Engineer: The target is a DUF6292 domain-containing protein from Actinoplanes, possibly just one domain of it. Its sequence is MTPWEYLRAVAEALEAAGVAVADWRADDDEGWIPFDRARPSAVTWDYDQAGLGWSAQTGWYLLLITSPGRRVSRPLPATATAEPSVVVAAVLDCR

The starting binder is a nanobody, numbered sequentially along the chain: EVQLVESGGGVVQPGGSLRLSCVASRIIVETSIIAWYRQTPGNQRDWLATINPLGTLSYADSVKGRFTVSRDNAKNTVYLQMNSLRPEDTALYYCRDFINDYWGQGTLVTVSS

Modelled complex:
């Protein structure tokens, strides 16, 4: 499974679980899934940007940004090869 | 709007070194995913290296051990240190903000004997 296919599968699993996502992008070693702030979602944060980063080396992390300057970057308990359902559970537990 | 400006390209002999800079405005490099790419005529842009908000550094196999990405948050700048340069490293080098999907204009590196 390519990084492209893997991030797509995670984005689809998030939507199926009620977590609204706006997009997804992947390259060889990094991926990004922005949350969709314009739709109702099972998770929301009071930040200007929010989404999930993926590193092939260190796994999934939550990124919350108040532009400019303030941010939270937080590793999630989901490895780079975690099943999509594990990633979804980790996101829901961060509420 | 996001702006990324690459600099530091030039002409160098094989085995030489160059340091490229990517200066950002309207974003904070510390909180973004910044990646370096290069492109030769007639080909797609190739990913080279990434630094992310956790400080994780990633490299393509073709440059691992020769190229180093680093970040100076006070200058809002990401660097690509290129050592042991080879003629096949000749390309236009770009930086990209992966979160906002913005690209710089590129800086040309030529490695020739």
């Amino acid at each position: 499974m390519t990084p492209w296919e893997y991030l797509r599968a995670v984005a689809e699993a998030l939507e199926a679980a009620g977590v609204a996502v706006a997009d997804w992008r992947a390259d060889d070693d990094e991926g990004w899934i922005p949350f969709d702030r314009a739709r109702p979602s099972a998770v929301t944060w009071d930040y200007d940007q929010a989404g999930l980063g993926w590193s092939a080396q260190t796994g999934w992390y939550l990124l919350l940004i108040t532009s400019p300057g303030r941010r939270v970057s937080r590793p999630l308990p989901a490895t780079a090869t975690a099943e999509p359902s594990v990633v979804v559970a980790a996101v829901l537990d961060c509420r | 709007e996001v702006q990324l400006v690459e600099s530091g390209g030039g002409v160098v002999q094989p085995g030489g070194s160059l340091r490229l800079s990517c200066v950002a405005s309207r974003i904070i490099v510390e909180t973004s995913i910044i990646a370096w790419y290069r492109q030769t005529p007639g080909n797609q842009r190739d990913w080279l290296a990434t630094i992310n908000p956790l400080g994780t550094l990633s490299y393509a196999d073709s440059v691992k051990g020769r190229f180093t990405v680093s970040r100076d948050n006070a200058k809002n700048t990401v660097y690509l240190q290129m050592n042991s340069l080879r003629p096949e490293d000749t390309a236009l080098y770009y930086c990209r903000d992966f979160i906002n999907d913005y690209w710089g204009q590129g800086t040309l590196v030529t490695v020739s004997s």

Where does it sit?

Analyst: On a face of strands and loops, with acidic target residues D27, D29 and E30, basic R25 and R71, and hydrophobic W32, Y61 and L63. All structures and binding outcomes here are predicted, not measured. Each step changes the template, meaning the best binder so far.

Engineer: In CDR2, L57 makes a backbone hydrogen bond to target Q57. Should I expect L57I to leave binding intact, or change it?

Analyst: Leave it about intact, by prediction, so the template stays. Isoleucine keeps the bond, probably because a backbone contact asks little of the side chain.

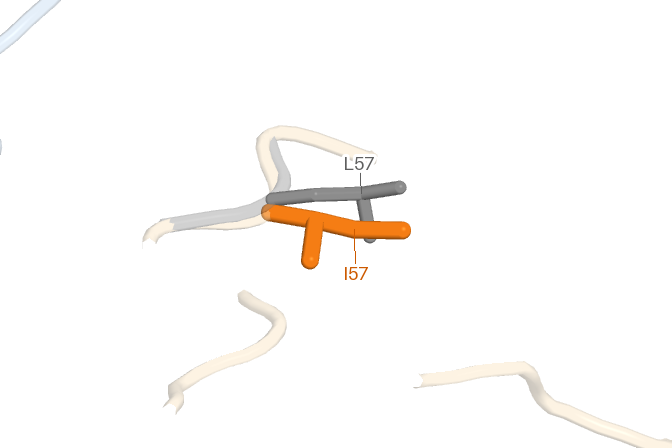
L57I, with no target residue near enough to draw; close-ups show old side chains in gray, new ones in orange and target residues in blue. The close-ups each come from a single predicted structure, whose polar contacts are dashed; the text goes by what most predictions agree on, which may be fewer bonds.

Engineer: T50, also in CDR2, rests against target E30. Is T50S expected to increase affinity?

Analyst: Yes, an increase is expected, and this becomes the template. Serine adds a hydrogen bond to target E30, although binder L57 and S58 lose theirs to target Q57. Dropping the methyl may let the hydroxyl reach the carboxylate in this setting.

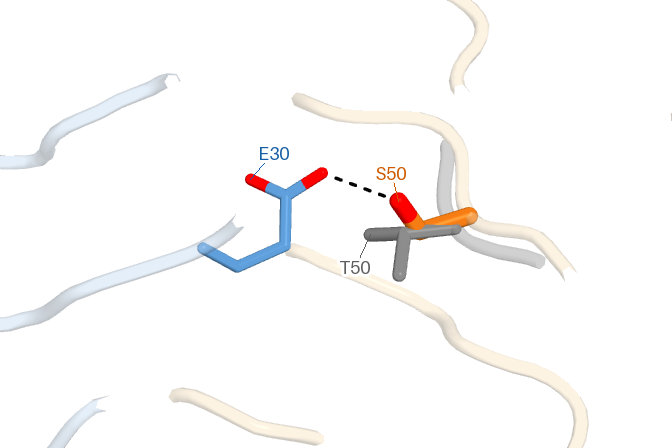
T50S beside target E30.

Engineer: N52 touches target Y61, T56 touches target Q57 and T58, and S58 touches target D29. CDR3's R96 pairs with target D27, near the like-charged target R25. Characterise the predicted outcome of N52R+T56Y+S58G+R96N.

Analyst: Greatly impaired binding, with no reliable pose. Extra bulk in CDR2 or loss of the salt bridge could be responsible, but the changes cannot be separated.

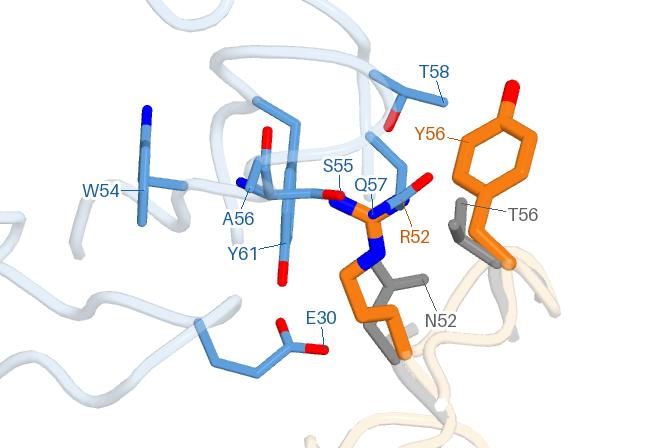
N52R and T56Y laid onto the earlier pose, with target E30, Q57, T58 and Y61.

Engineer: Take S58 alone, against target D29. Does S58K make the modelled binder less sticky?

Analyst: Yes, far less, and it finds no dependable placement. Lysine might seem suited to an acidic neighbor, but this spot probably lacks room for it.

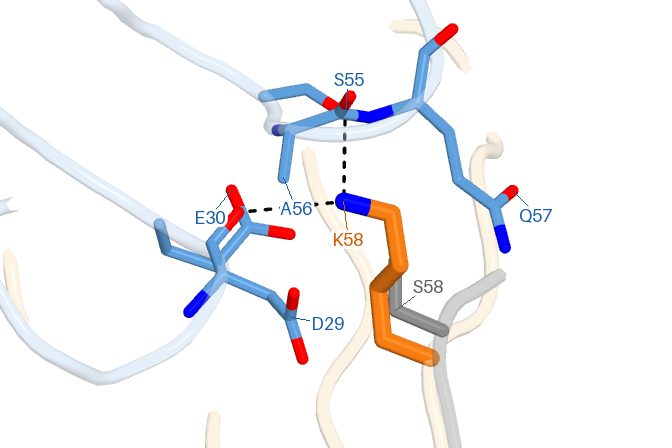
S58K near target D29, E30 and Q57.

Engineer: CDR2's P53 lies against target Y61 and L63. How would P53Y change the interaction?

Analyst: It is predicted to weaken it greatly, leaving no convincing pose. Proline is compact and stiffens the loop; tyrosine probably sacrifices both the fit and the rigidity.

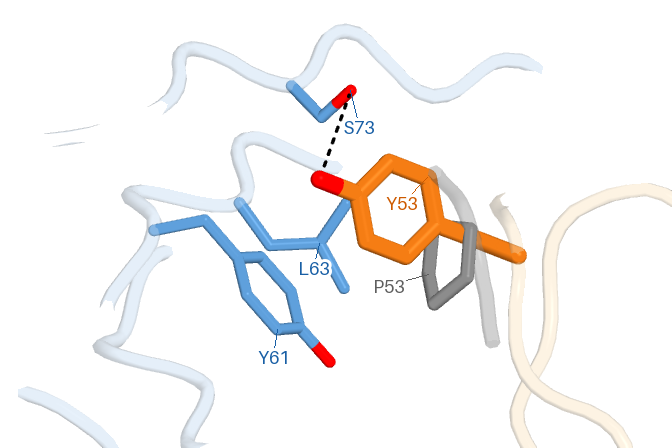
P53Y with target Y61, L63 and S73.

Engineer: Next door, L54 contacts target Y61, S73 and P75. Does L54F enhance predicted binding?

Analyst: No, it reduces it. Phenylalanine touches the same residues. Binder N52 leaves target Y61, while binder W47 gains contact with target D27 and the hydrogen bonds to target Q57 return. The contacts don't clearly explain the decline.

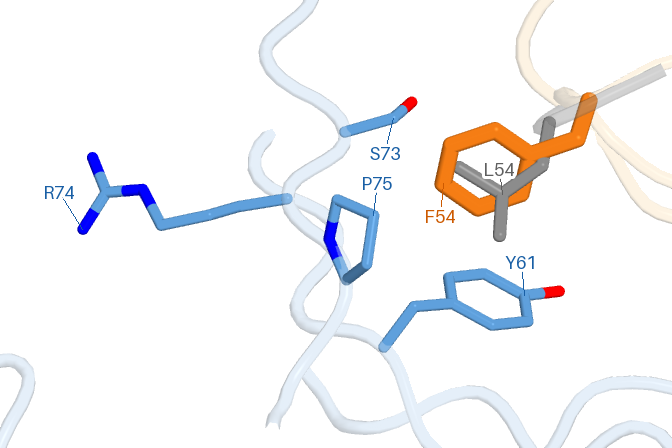
L54F with target Y61, S73 and P75.

Engineer: CDR1's I28 grazes target P68 and G69, S50 bonds to target E30, and R96 pairs with target D27. CDR3's F98 makes a backbone bond to target R25 and covers target R25 to D27 and E30 to W32. Should I expect I28V+S50R+R96M+F98I to change binding?

Analyst: Yes, much for the worse in the prediction, which gives no trustworthy pose. Arginine may crowd position 50, and the salt bridge is removed, but no single change can be blamed.

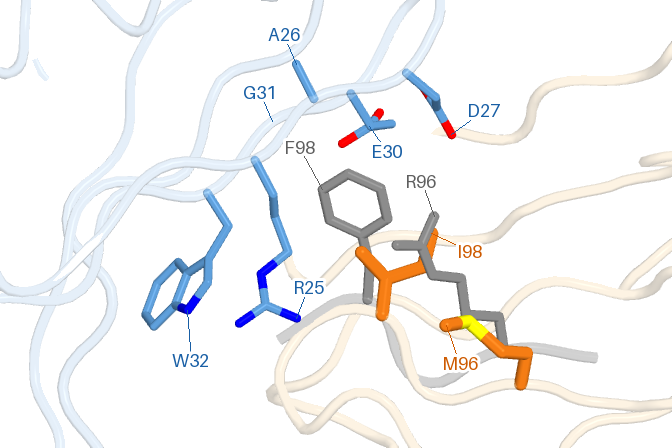
F98I and R96M with target R25, D27, E30 and W32.

Engineer: The template still has S58 against target D29. Is S58T expected to increase affinity?

Analyst: No, a decrease is expected. Threonine touches target D29 and Q57 and hydrogen-bonds to target E30, while binder S50 loses its bond to that glutamate. Even one added methyl may disturb this polar cluster.

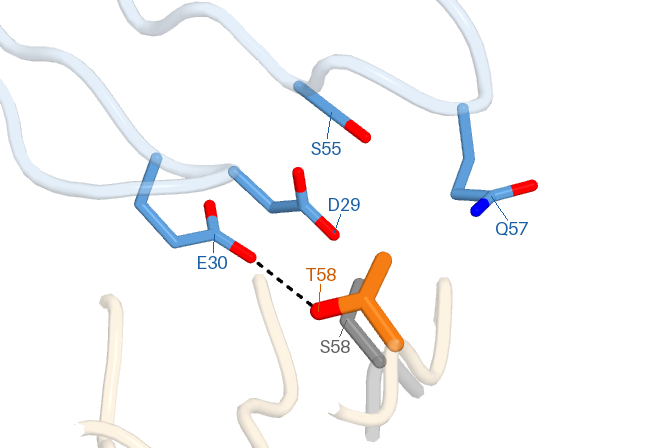
S58T with target D29, E30 and Q57.

Engineer: CDR1's T31 touches target I65 and R71. T56 meets target Q57 and T58, S58 meets target D29, and F98 covers the patch from target R25 to W32. Characterise the predicted outcome of T31D+T56L+S58N+F98M.

Analyst: Impaired binding. Binder D31 forms a salt bridge with target R71 and bonds to the target G69 backbone, N58 bonds to target E30, and M98 keeps most of the phenylalanine's contacts. But L56 only brushes target T58. Poorer CDR2 fit may outweigh the gains, though no change is isolated.

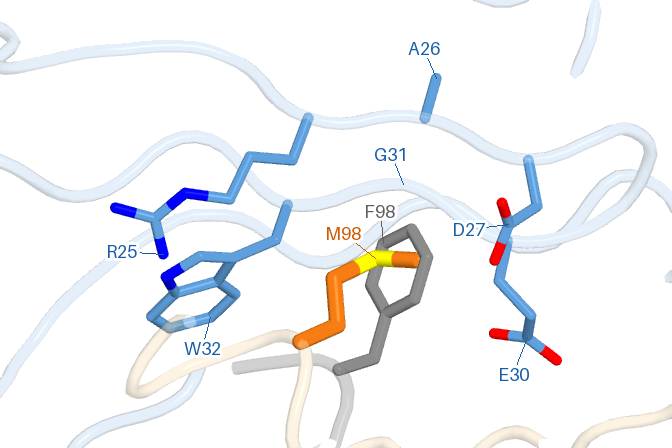
F98M with target R25, D27, E30 and W32.

Engineer: T31 and F98 have those same contacts, CDR1's I33 touches target E30, and CDR3's N100 hydrogen-bonds to target Q49. Does T31D+I33M+F98V+N100Y make the modelled binder less sticky?

Analyst: No, stickier, and all four changes enter the template. Binder D31 pairs with target R71, as binder E30 loses that salt bridge. M33 stays on target E30, V98 keeps only target R25, and Y100 lies against target Q49. Binder N52 replaces S50 in bonding to target E30. The smaller valine may let the interface resettle, but the credit belongs to the set.

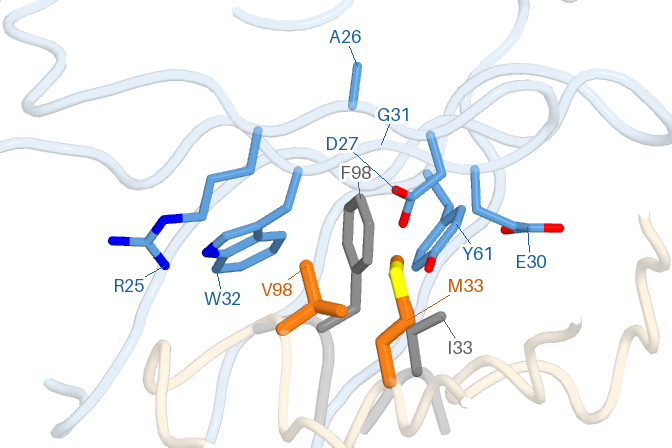
F98V and I33M with target R25, E30, W32 and Y61.

Engineer: S50 now hardly reaches target E30. How would S50T change the interaction?

Analyst: It is predicted to strengthen it, so threonine returns to the template. It rests on target E30, while binder D31 gains a bond to the target G69 backbone and M33 reaches target G31. With N52 supplying the hydrogen bond, filling space may now matter more, which would explain the reversed preference.

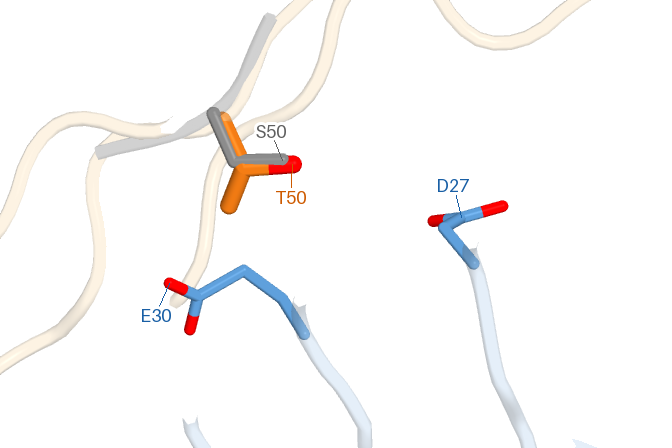
S50T with target D27 and E30.

Engineer: D31 has that bond to target G69 and lies against target R71. Does D31K enhance predicted binding?

Analyst: No, it reduces it sharply. The binder adopts another pose, with K31 forming a salt bridge to target D23. Repulsion from target R71 plausibly disfavors the original placement.

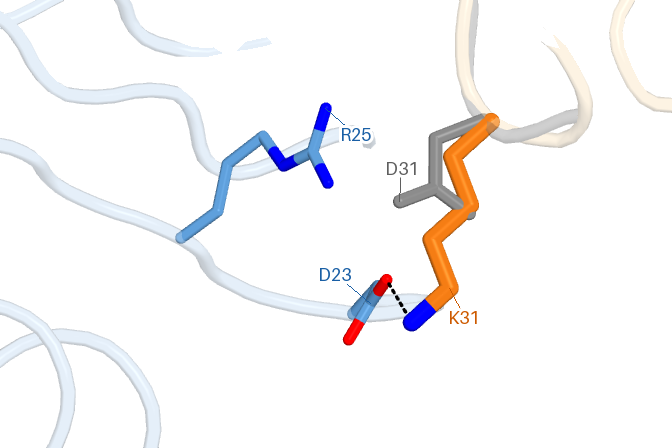
D31K with target D23 and R25, the old binder laid onto the new pose.

Engineer: P53 touches target Y61 and L63 and makes a backbone bond to target R71. T56 and L57 meet target Q57, and R96 sits near target R25. Should I expect P53A+T56S+L57D+R96K to change binding?

Analyst: Yes, the prediction is far worse. The backbone bonds at 53 and 57 survive, but A53 loses target Y61, S56 only skims the surface, and K96 has no lasting contact. Binder V98 also stops packing against target R25. Thinner packing is a plausible cause, with the blame unassigned.

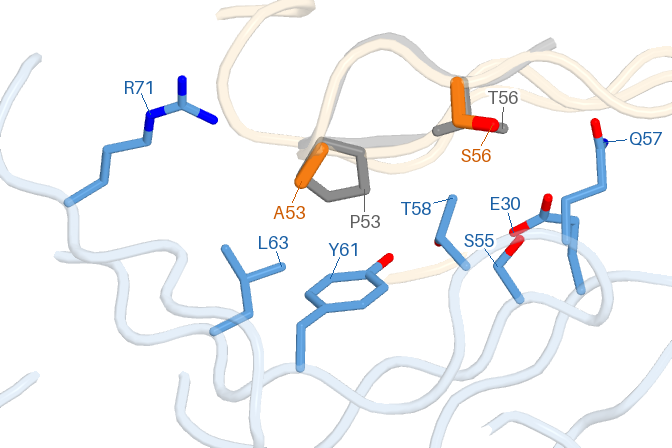
P53A and T56S with target Q57, Y61, L63 and R71.

Engineer: P53 and L57 keep those contacts. CDR3's I99 makes a backbone bond to target R25 and touches target W32, Q49 and L63. Y100 bonds to target D48 and touches target Q49. Is P53R+L57A+I99D+Y100H expected to increase affinity?

Analyst: No, a large decrease is expected, with no credible pose. Charges at 53 and 99 would face hydrophobic surface, a likely cost, though neither is tested alone.

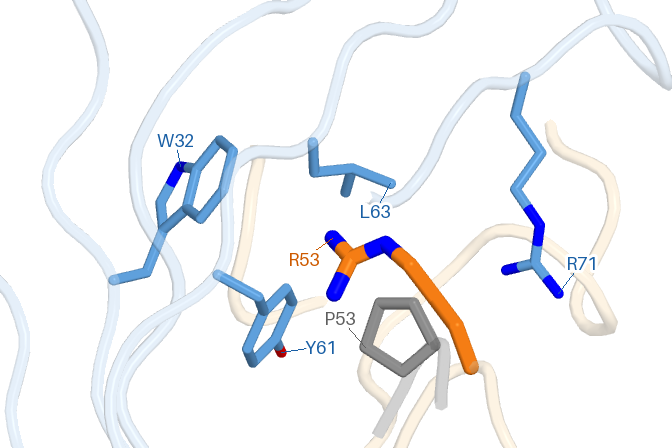
P53R laid onto the earlier pose, with target W32, Y61, L63 and R71.

Engineer: In this template, S58 hydrogen-bonds to target E30 and Q57. Characterise the predicted outcome of S58I.

Analyst: Severely impaired binding. The pose changes, putting I58 against target R25, D27 and E30. Isoleucine adds bulk and cannot make serine's side-chain bonds. Together with lysine and threonine, it suggests this position needs to stay small and polar.

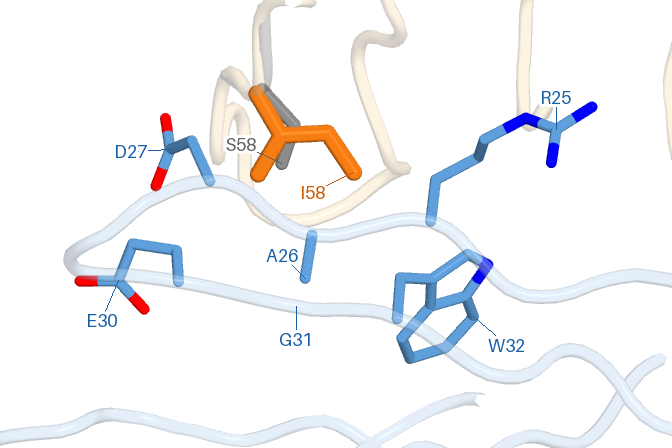
S58I with target R25, D27 and E30, the old binder laid onto the new pose.

Engineer: T50 leans on target E30. Does T50I make the modelled binder less sticky?

Analyst: Yes, much less. Isoleucine still touches the glutamate, but binder I28 leaves target P68 and D31 loses its bond to target G69. A larger group without a hydroxyl probably suits the carboxylate poorly and may shift the binder.

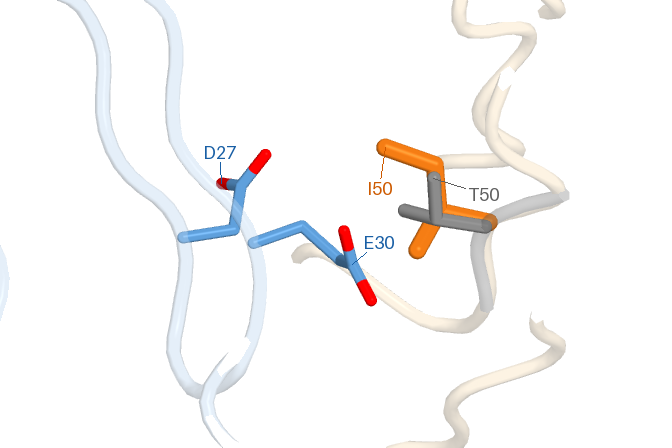
T50I with target D27 and E30.

Engineer: V98 packs against target R25 and bonds to it through the backbone. How would V98P change the interaction?

Analyst: It would weaken it greatly, by prediction. The bond remains but the packing goes, and CDR1 loses its hydrogen bonds to target R71 and G69. Proline may constrain CDR3 in a way that unsettles the neighboring loop.

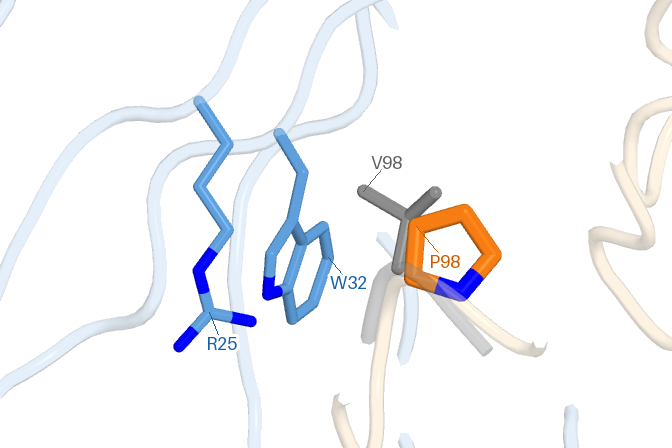
V98P with target R25 and W32.

Engineer: I99 sits against target W32, Q49 and L63, with its backbone bonded to target R25. Does I99M enhance predicted binding?

Analyst: No, it reduces it greatly. Methionine keeps all but target Q49, and CDR1 loses its contacts with target P68 and G69. Isoleucine's branched shape may seat the loop better, though the contacts only partly explain so large a drop.

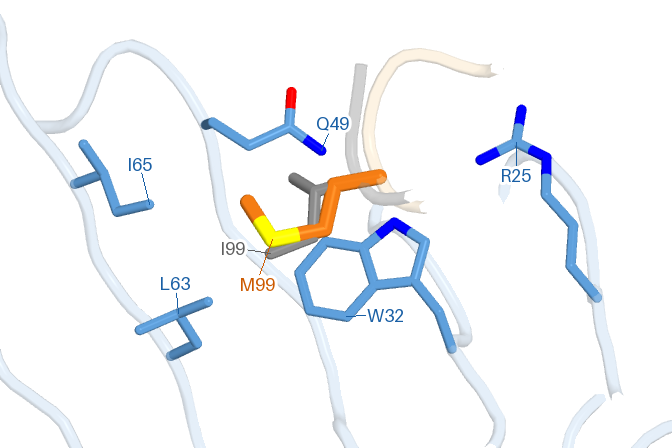
I99M with target R25, W32, Q49 and L63.

Engineer: Which design comes out best overall?

Analyst: The template carrying T31D+I33M+F98V+N100Y, with position 50 back at threonine. It is predicted to bind far better than the start, with a confidently modelled interface. Its sequence is EVQLVESGGGVVQPGGSLRLSCVASRIIVEDSMIAWYRQTPGNQRDWLATINPLGTLSYADSVKGRFTVSRDNAKNTVYLQMNSLRPEDTALYYCRDVIYDYWGQGTLVTVSS

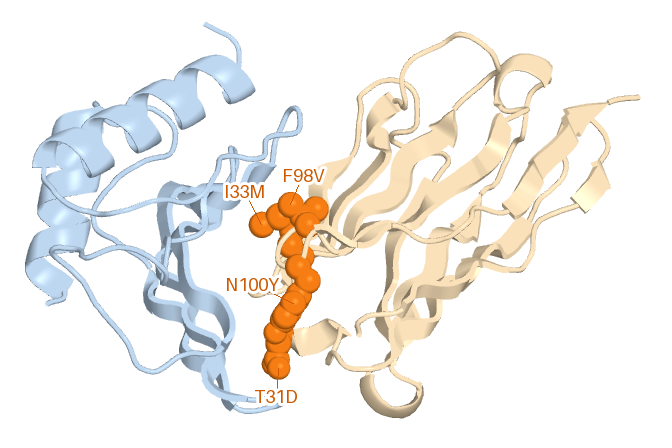
The final complex, target pale blue and binder pale orange, with side chains that differ from the start as orange spheres.

Engineer: What does this target want from a binder?

Analyst: The predictions favor compact polar residues around target E30: binder N52 and S58 for hydrogen bonds, and threonine or serine at 50, depending on its neighbors. They favor P53 and L54 against target Y61, and branched I99 against target W32 and L63. Binder V98 and I99 hold target R25 through their backbones, while framework Y37 and W47 cover the loop at target D27. Aspartate at 31 suits the area of target R71 and G69, though its support, like that for M33, V98 and Y100, comes from a combined change.

They disfavor larger side chains at 58, isoleucine at 50, aromatics at 53 or 54, lysine at 31, proline at 98 and methionine at 99. Throughout, the predictions favor a close fit over added bulk, even when the bulkier residue keeps similar contacts.